# Reshaping an antibody against a 2'-5' RNA ligase

The target is a 2'-5' RNA ligase from an unclassified Sphingopyxis, possibly a single domain of it.

Target sequence: MEPILRYFLGFQVAADRAGWLARRLPPTGDMFAQIQPHLHHLTLCTIAETALPHPFLRQRVAAALGGDLPAAATIPFGRIVARDMGVELVTVGSVSAIRTLCESLVARLAAQGIEPLHRKPGLRPHITLGYGACVFDPVPLAWSWTPHNLVLVESHVGHRRHRVLQSWGLPPPAQGLFDFMADELPAIRRAA

Starting antibody Fv: VH: EVQLVQSGAEVKKPGSSVKVSCKASGYTFTSYDMHWVRQAPGQGLEWIGEIIPRFGKPNYNQKFKDRATLTVDKSTSTAYMELSSLRSEDTAVYYCARVIDPSTPHEAFLIWGQGTLVTVSS VL: DIQMTQSPSSVSASVGDRVTITCKASQGISNYLAWYQQKPGKSPKLLIYAAHKLASGVPSRFSDSGSGTDFTLTISSLQPEDFATYFCQQSYGLPFTFGGGTKVEIK

Computed backbone of the complex, before any changes:
Amino acid sequence: MEPILRYFLGFQVAADRAGWLARRLPPTGDMFAQIQPHLHHLTLCTIAETALPHPFLRQRVAAALGGDLPAAATIPFGRIVARDMGVELVTVGSVSAIRTLCESLVARLAAQGIEPLHRKPGLRPHITLGYGACVFDPVPLAWSWTPHNLVLVESHVGHRRHRVLQSWGLPPPAQGLFDFMADELPAIRRAA
Amino acid sequence: EVQLVQSGAEVKKPGSSVKVSCKASGYTFTSYDMHWVRQAPGQGLEWIGEIIPRFGKPNYNQKFKDRATLTVDKSTSTAYMELSSLRSEDTAVYYCARVIDPSTPHEAFLIWGQGTLVTVSS
Amino acid sequence: DIQMTQSPSSVSASVGDRVTITCKASQGISNYLAWYQQKPGKSPKLLIYAAHKLASGVPSRFSDSGSGTDFTLTISSLQPEDFATYFCQQSYGLPFTFGGGTKVEIK
Repeated sequence: MEPILRYFLGFQVAADRAGWLARRLPPTGDMFAQIQPHLHHLTLCTIAETALPHPFLRQRVAAALGGDLPAAATIPFGRIVARDMGVELVTVGSVSAIRTLCESLVARLAAQGIEPLHRKPGLRPHITLGYGACVFDPVPLAWSWTPHNLVLVESHVGHRRHRVLQSWGLPPPAQGLFDFMADELPAIRRAA
Repeated sequence: EVQLVQSGAEVKKPGSSVKVSCKASGYTFTSYDMHWVRQAPGQGLEWIGEIIPRFGKPNYNQKFKDRATLTVDKSTSTAYMELSSLRSEDTAVYYCARVIDPSTPHEAFLIWGQGTLVTVSS
Repeated sequence: DIQMTQSPSSVSASVGDRVTITCKASQGISNYLAWYQQKPGKSPKLLIYAAHKLASGVPSRFSDSGSGTDFTLTISSLQPEDFATYFCQQSYGLPFTFGGGTKVEIK
């Protein structure tokens, strides 16, 4: 099988949270292929898939994202679920903020002639934890995540490796400035 | 009241096994991780492992992996720690402990059982 | 394994004194640190978690400073009920590990 390079914009899960998520996977037996914690991420959009490195993609994306960036958005994760192709951490509640952020970035890419691949109406935020057939009832897991470090990633499909080509700091929402400065993890009182 | 109540003290011979119970009350048992920690007389604390009660899924300190077995009984809200091939060095107070917040990787132990003294002597 | 080194191993102090206890991790642990108080024959009691957050019901005279590898527990004005042994604990990586303890004794 030829290696595939997949380029996406998104957020990486910090190593400590990723390790913690990995320990909370249901027992799935040998049929399940866990994604290594350092590869845990949320994809906003897939930009390109190529057989060889894309020589100008980083520069084109950087030009598209060169102005004032949209504010960071909170993603209300609430459940680990089994799906046909694997296990995901998914949201519970409103995703309008992260969808608006995603559409703002897509519009900037479009203005530079970059059309994301495989787009569907409305982002469905999720973090894939592994692949393979699994059956279990949804597992509650509450995590309100406000990632600020937007990354352009070159994913080496089949080699379990991500290479960050560039990152951008997203500004905090004006109302959420204190929440951002307090901790990227939810405070126990706010999470309750 | 949230409580963890452990089984009573035990005296064991070298080479035998011990199984300590920890009955939880006052909270949803399957929502919080359960940890096991021991303390030898006059010494510090040592983490044995954790169990995720919803699945009965344990994670062990590698030091204990081949001798420790962590299990749960969800119907009685009870966690168990079994330690086999006991040696005199295993003489300690064994604690079960519950994390403060099930939604954060900052795993700190808010609720502790009263401890179970296990004495290993010939 | 991440080694947690506490110092001093003991301290003699009087009621009203400021007491500081240090905890050093063998590698960076960000803010994945907790502090416990333990009295003889009793279970440990959580004082501080996530490096700087005071557990519910713990007096404000207890505080932590530091991050990464070096952390300090401070008791701003020692009270009679504070004579105990104190432990730090990291939750950054498995196995979770504890410091060796610091015994705070009456002078």

Numbering runs sequentially along each chain. The site combines a helical stretch bearing Asp16, Arg17, Trp20, Arg23 and Arg24 with largely nonpolar loops around Pro26 and Val139. All structures and outcomes here are computed predictions, untested by experiment.

## 1. Heavy-chain 52, 55 and 104

The first candidate has heavy-chain aspartate in place of Ile52, tryptophan in place of Phe55 and tryptophan in place of Thr104. It scores far below the starting design. Originally, Ile52 rests against target Arg24, and Phe55 against Pro26, Pro27 and Val139. The candidate cannot be placed reliably, perhaps because charge and bulk disturb this packing.

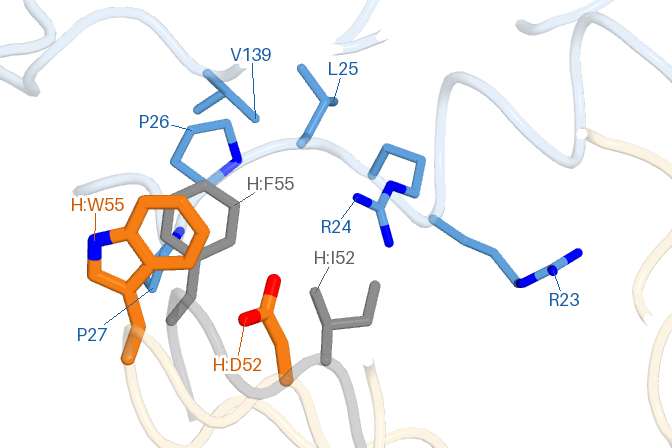
Heavy-chain Trp55 and Asp52 near target Arg24, Pro26 and Val139, with old side chains gray, new ones orange and target residues blue. The close-ups each come from a single predicted structure, whose polar contacts are dashed; the discussion ignores those that don't recur across predictions.

## 2. Heavy-chain 55, 103 and 104

With heavy-chain serine in place of Phe55, glycine in place of Ser103 and arginine in place of Thr104, predicted affinity falls sharply. No dependable arrangement emerges. Serine may be too small to cover the target's prolines, and the added positive charge may repel nearby target Arg17.

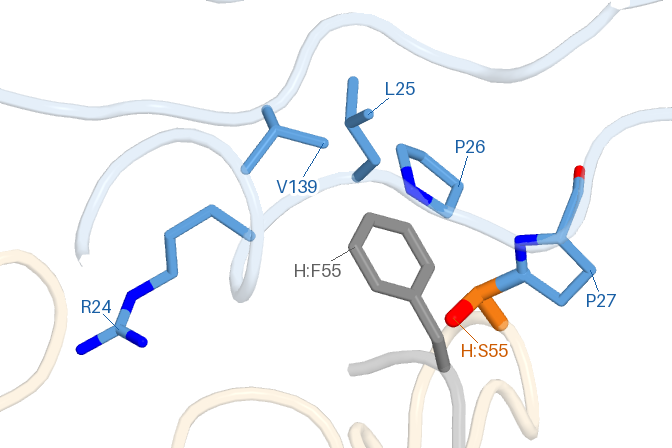
Serine in place of heavy-chain Phe55, with target Pro26, Pro27 and Val139.

## 3. Heavy-chain 54 and 57, light-chain 31

Next come tyrosine in place of heavy-chain Arg54, alanine in place of heavy-chain Lys57 and isoleucine in place of light-chain Asn31. Computed binding goes down steeply. Arg54 lay against target Val139, while Lys57 hydrogen-bonded to the backbone of target Arg23 and Leu25, which alanine's side chain cannot do. The new contacts are uncertain.

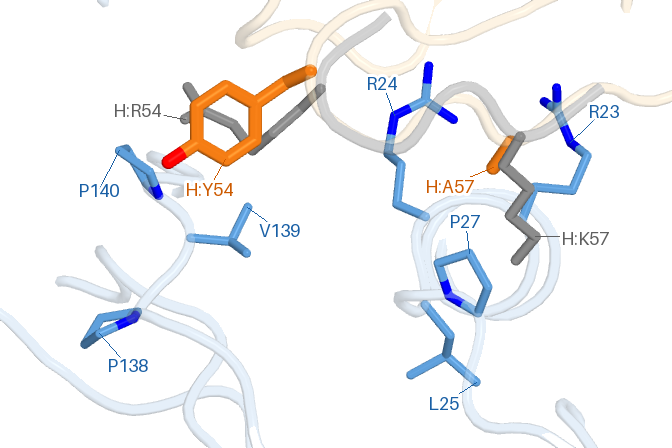
Heavy-chain Tyr54 and Ala57, overlaid on the earlier pose, with target Arg23, Leu25 and Val139.

## 4. Heavy-chain 105, light-chain 94

Tyrosine in place of heavy-chain Pro105 and tryptophan in place of light-chain Leu94 make a much poorer predicted binder. Pro105 nestled against target Arg17 and Trp20, and Leu94 against Arg23. The candidate finds no convincing position, suggesting little room for large rings.

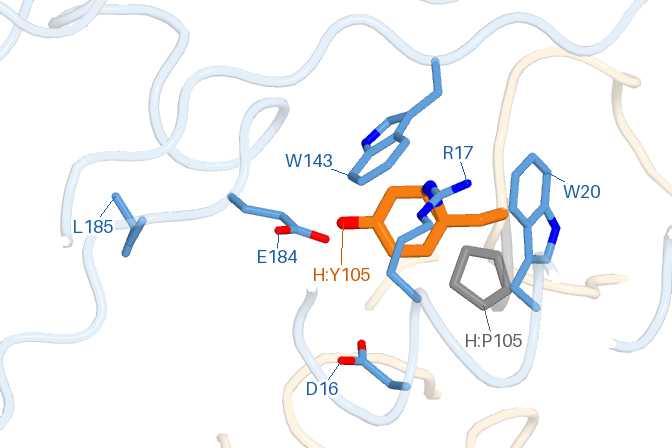
Tyrosine in place of heavy-chain Pro105, with target Arg17, Trp20 and Trp143.

## 5. Heavy-chain 52 and 106, light-chain 51

This candidate carries phenylalanine in place of heavy-chain Ile52, tyrosine in place of heavy-chain His106 and asparagine in place of light-chain Ala51. It scores above the start and becomes the current lead. Phe52 keeps the contact with target Arg24, and an aromatic face may suit arginine's flat, charged end. Tyr106 only grazes target Asp183, and Asn51 makes no lasting contact.

As the antibody shifts, heavy-chain Arg54 gains a hydrogen bond to the target's Asp137 backbone, and heavy-chain Phe55 trades Pro27 for Arg24 and Leu25. Heavy-chain Lys57 loses its bonds to Arg23 and Leu25.

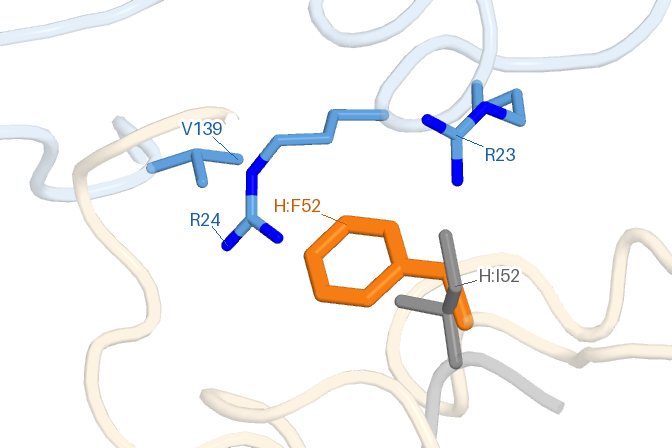
Phenylalanine in place of heavy-chain Ile52, with target Arg23, Arg24 and Val139.

## 6. Heavy-chain 103, light-chain 32

With glycine in place of heavy-chain Ser103 and aspartate in place of light-chain Tyr32, predicted affinity rises, and both are kept. Ser103 leaned on target Leu141 and Ala142; Gly103 forms a backbone-to-backbone hydrogen bond with Ala142, possibly helped by its flexibility. Asp32 exchanges tyrosine's hydrogen bond to target Asp16 for a salt bridge with Arg17, although it sits near Asp16's like charge. The antibody resettles, bringing heavy-chain Phe52 against target Val139 and heavy-chain Pro105 against Trp143.

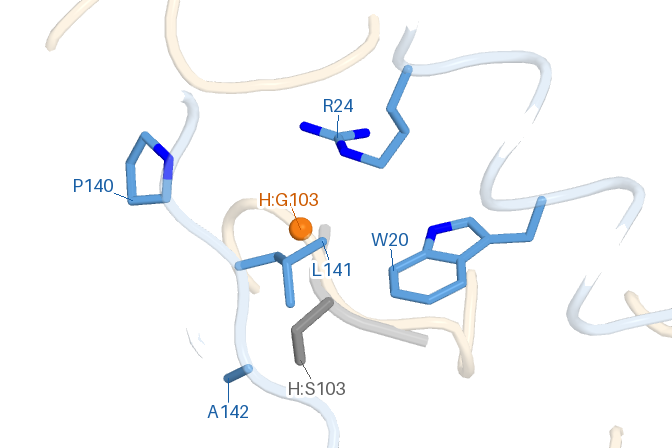
Glycine in place of heavy-chain Ser103, with target Leu141 and Ala142.

## 7. Heavy-chain 55 and 105

The heavy chain takes histidine in place of Phe55 and glycine in place of Pro105. The modelled interface deteriorates severely. In the current lead, Phe55 spans target Arg24, Leu25, Pro26, Phe136 and Val139, while Pro105 meets Arg17, Trp20 and Trp143. Both replacements remove nonpolar surface, which may explain why no reliable complex appears.

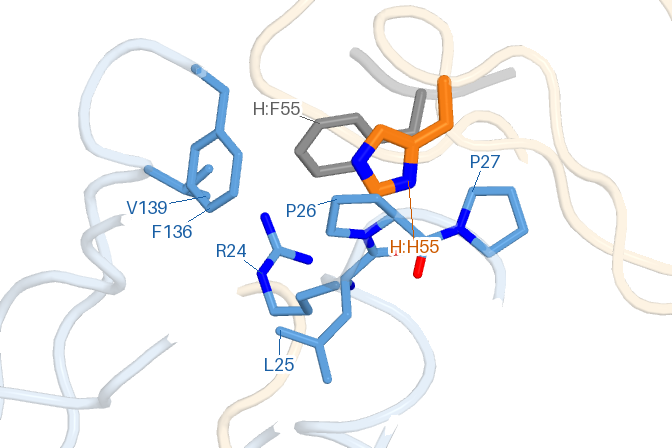
Histidine in place of heavy-chain Phe55, overlaid on the earlier pose, with target Pro26, Phe136 and Val139.

## 8. Heavy-chain 55, light-chain 31

Valine in place of both heavy-chain Phe55 and light-chain Asn31 sends computed binding far down. The antibody's placement becomes uncertain. Asn31 had no consistent target partner, so the likelier cause is valine being too short for the patch that phenylalanine covers.

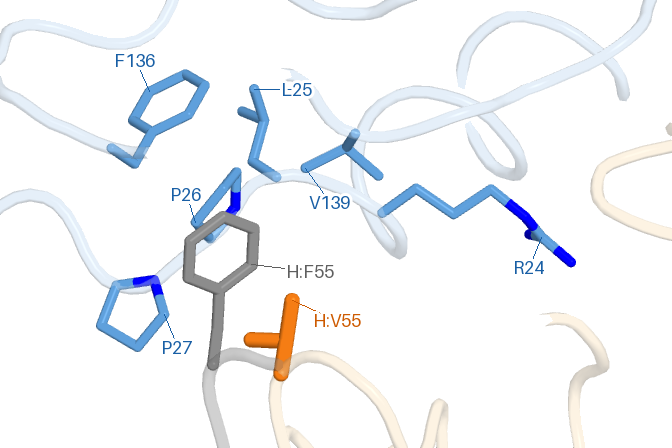
Valine in place of heavy-chain Phe55, with target Pro26, Phe136 and Val139.

## 9. Heavy-chain 31, light-chain 96

A candidate with isoleucine in place of heavy-chain Ser31 and methionine in place of light-chain Phe96 scores far below the current lead. The old residues merely brushed target Arg24 and Arg23, respectively. In the shifted complex, Met96 has no steady partner, but Ile31 reaches target Pro140 and heavy-chain Tyr106 reaches Arg17. These contacts do not explain the drop.

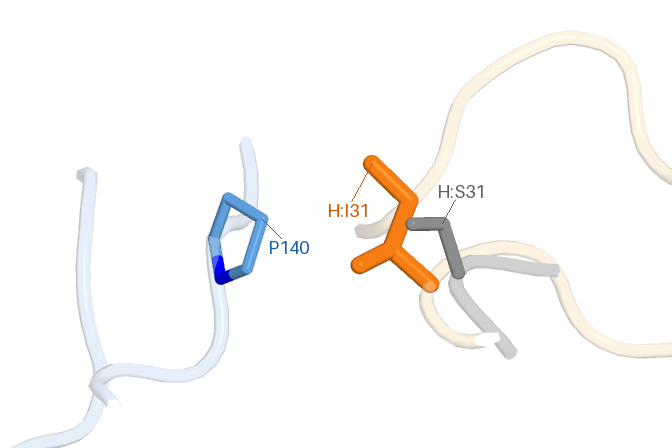
Isoleucine in place of heavy-chain Ser31, with target Pro140.

## 10. Heavy-chain 55, light-chain 32 and 52

Here the replacements are proline in place of heavy-chain Phe55, asparagine in place of light-chain Asp32 and glutamine in place of light-chain His52. Predicted affinity falls steeply. No trustworthy complex results, plausibly because both the Phe55 ring and the charge pairing with target Arg17 are gone. His52 had no regular contact to lose.

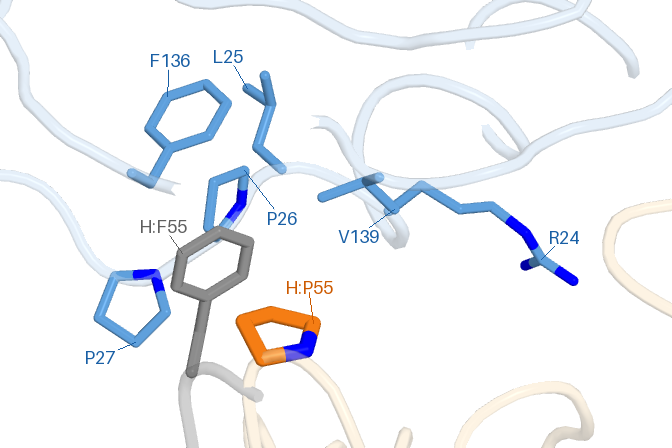
Proline in place of heavy-chain Phe55, with target Pro26, Phe136 and Val139.

## 11. Light-chain 30, 31 and 94

The light chain receives methionine in place of Ser30 and tyrosine in place of both Asn31 and Leu94. This is a far poorer predicted binder, with no clear placement. Of the old residues, only Leu94 consistently touched the target, at Arg23. As in candidate 4, a ring there may be too bulky.

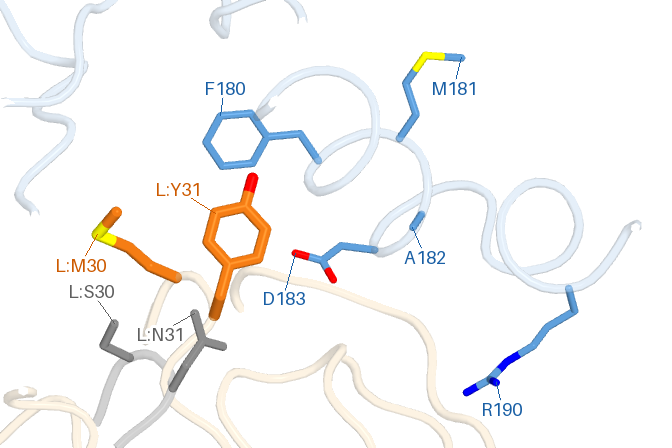
Light-chain Tyr31 and Met30, with target Phe180, Met181, Asp183 and Arg190.

## 12. Light-chain 30 and 32

With light-chain lysine in place of Ser30 and glutamine in place of Asp32, computed binding goes down sharply. The antibody shifts, and position 30 still lacks a steady partner. Neutral Gln32 only skims target Arg17, so the lost salt bridge probably outweighs any relief from repulsion by target Asp16.

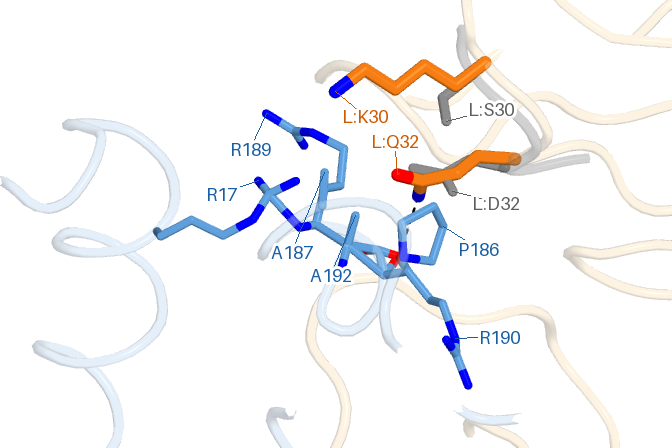
Light-chain Gln32 and Lys30, with target Arg17, Arg189 and Arg190 and the old binder overlaid on the new pose.

## 13. Heavy-chain 103 and 104

The heavy chain takes serine in place of Gly103 and glutamate in place of Thr104. The modelled interface deteriorates greatly, leaving no dependable arrangement. Both old residues hydrogen-bonded through their backbones, Gly103 to target Ala142 and Thr104 to Trp20. The new side chains may disturb the loop shape those bonds require.

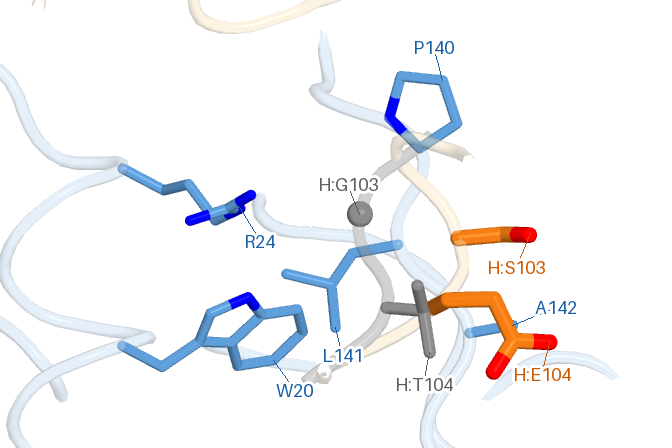
Heavy-chain Ser103 and Glu104, with target Trp20 and Ala142.

## 14. Heavy-chain 53 and 102, light-chain 94

This candidate has alanine in place of heavy-chain Pro53, phenylalanine in place of heavy-chain Pro102 and isoleucine in place of light-chain Leu94. The modelled interface improves, making it the current lead. Pro102 only grazed target Leu141 and Ala142, whereas Phe102 lies against Pro140, an often favorable pairing of rings. Ile94 retains target Arg23, and position 53 still makes no lasting contact.

The complex also adjusts: heavy-chain Glu50, Arg54 and Lys57 gain contacts with target Arg23, Val139 and the Ala22 backbone, respectively. No single replacement can be credited.

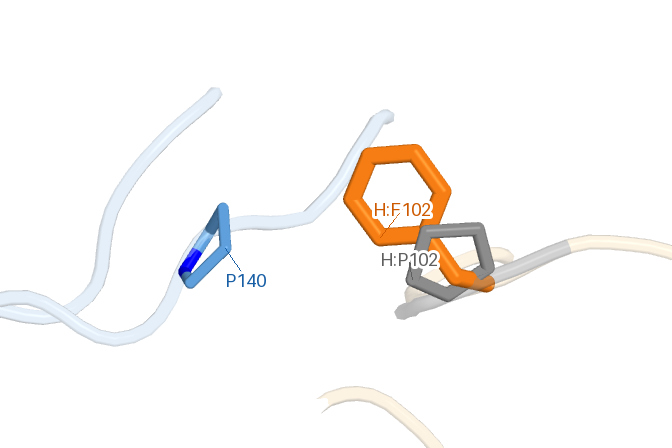
Phenylalanine in place of heavy-chain Pro102, with target Pro140.

## 15. Heavy-chain 107, light-chain 32

With aspartate in place of heavy-chain Glu107 and glutamate in place of light-chain Asp32, predicted affinity falls a long way. The shorter Asp107 loses both the salt bridge to target Arg23 and the contact with Trp20, while the longer Glu32 hardly meets target Arg17. Other contacts rearrange as the antibody moves. Both charges are preserved, so side-chain length appears to matter too.

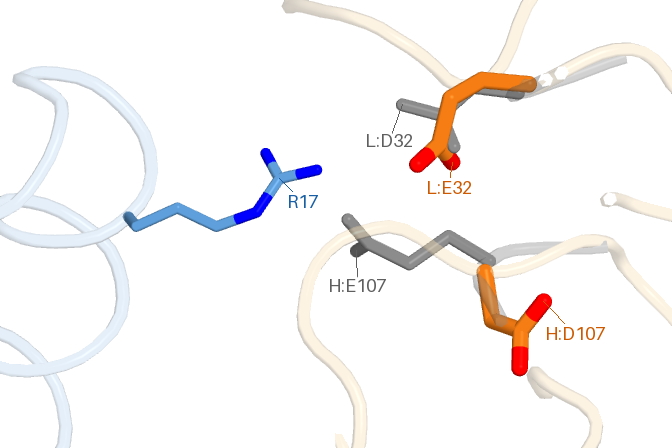
Light-chain Glu32 and heavy-chain Asp107, with target Arg17 and the old binder overlaid on the new pose.

## 16. Heavy-chain 52, light-chain 32 and 51

Three starting residues return: isoleucine in place of heavy-chain Phe52, tyrosine in place of light-chain Asp32 and alanine in place of light-chain Asn51. The candidate scores far below the current lead. In a shifted complex, Tyr32 regains its hydrogen bond to target Asp16, but the Arg17 salt bridge disappears. Ile52 only brushes target Arg23 and Arg24, where phenylalanine pressed against Arg24 and Val139. Either loss could contribute.

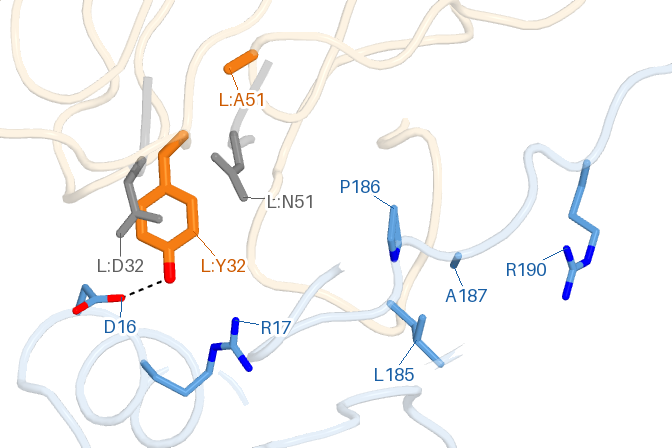
Light-chain Tyr32 and Ala51, with target Asp16 and Arg17.

## 17. Heavy-chain 55 and 105

Heavy-chain isoleucine in place of Phe55 and serine in place of Pro105 give a much poorer predicted binder. Its position on the target is unresolved. Isoleucine may not reproduce the ring's broad contact around target Pro26 and Val139, and polar serine may fit poorly against target Trp20 and Trp143.

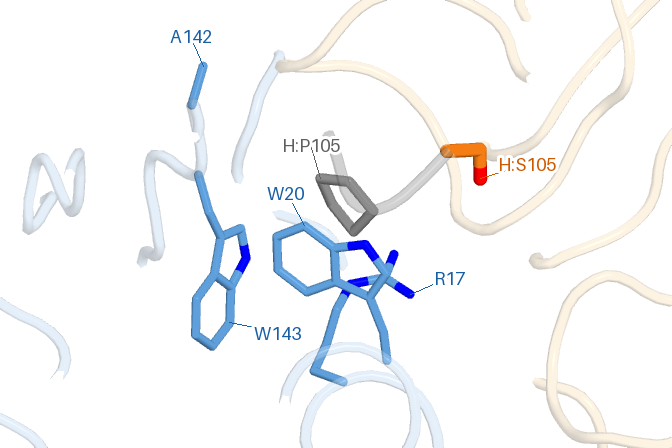
Serine in place of heavy-chain Pro105, overlaid on the earlier pose, with target Arg17, Trp20 and Trp143.

## The resulting design and what the target favors

Candidate 14 is the best overall, a far better predicted binder than the start, with a confidently modelled interface. It carries heavy-chain Phe52, Ala53, Phe102, Gly103 and Tyr106, and light-chain Asp32, Asn51 and Ile94.

Final sequence: VH: EVQLVQSGAEVKKPGSSVKVSCKASGYTFTSYDMHWVRQAPGQGLEWIGEIFARFGKPNYNQKFKDRATLTVDKSTSTAYMELSSLRSEDTAVYYCARVIDFGTPYEAFLIWGQGTLVTVSS VL: DIQMTQSPSSVSASVGDRVTITCKASQGISNDLAWYQQKPGKSPKLLIYANHKLASGVPSRFSDSGSGTDFTLTISSLQPEDFATYFCQQSYGIPFTFGGGTKVEIK

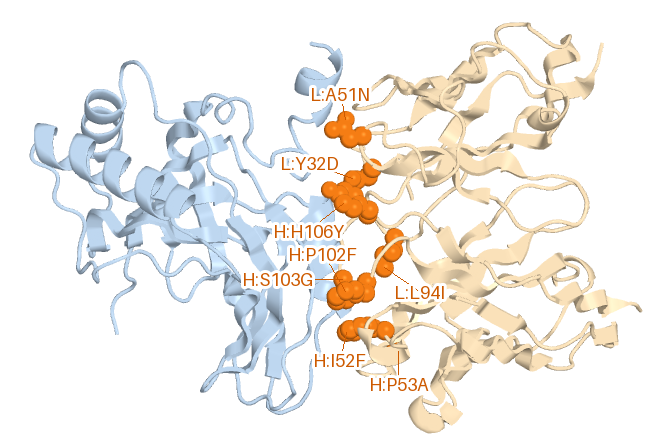
The whole final complex, with the target pale blue, the binder pale orange and side chains that differ from the start as orange spheres.

The predictions favor acidic side chains of suitable length opposite the target's helical arginines: heavy-chain Asp33 for Arg24, heavy-chain Glu50 and Glu107 for Arg23, and light-chain Asp32 for Arg17. They favor phenylalanines at heavy-chain 52, 55 and 102 to cover Arg24 and the nonpolar loops, with heavy-chain Arg54 and Lys57 donating hydrogen bonds to the target backbone. Compact heavy-chain Gly103, Thr104 and Pro105 suit the surface around target Trp20, Ala142 and Trp143, while an aliphatic residue at light-chain 94 suits Arg23.

They discourage replacing heavy-chain Phe55 or Pro105, putting large or charged residues at heavy-chain 104, placing rings at light-chain 94, and neutralizing or resizing the acids tested. Since every candidate combines replacements, these preferences for individual positions remain inferences.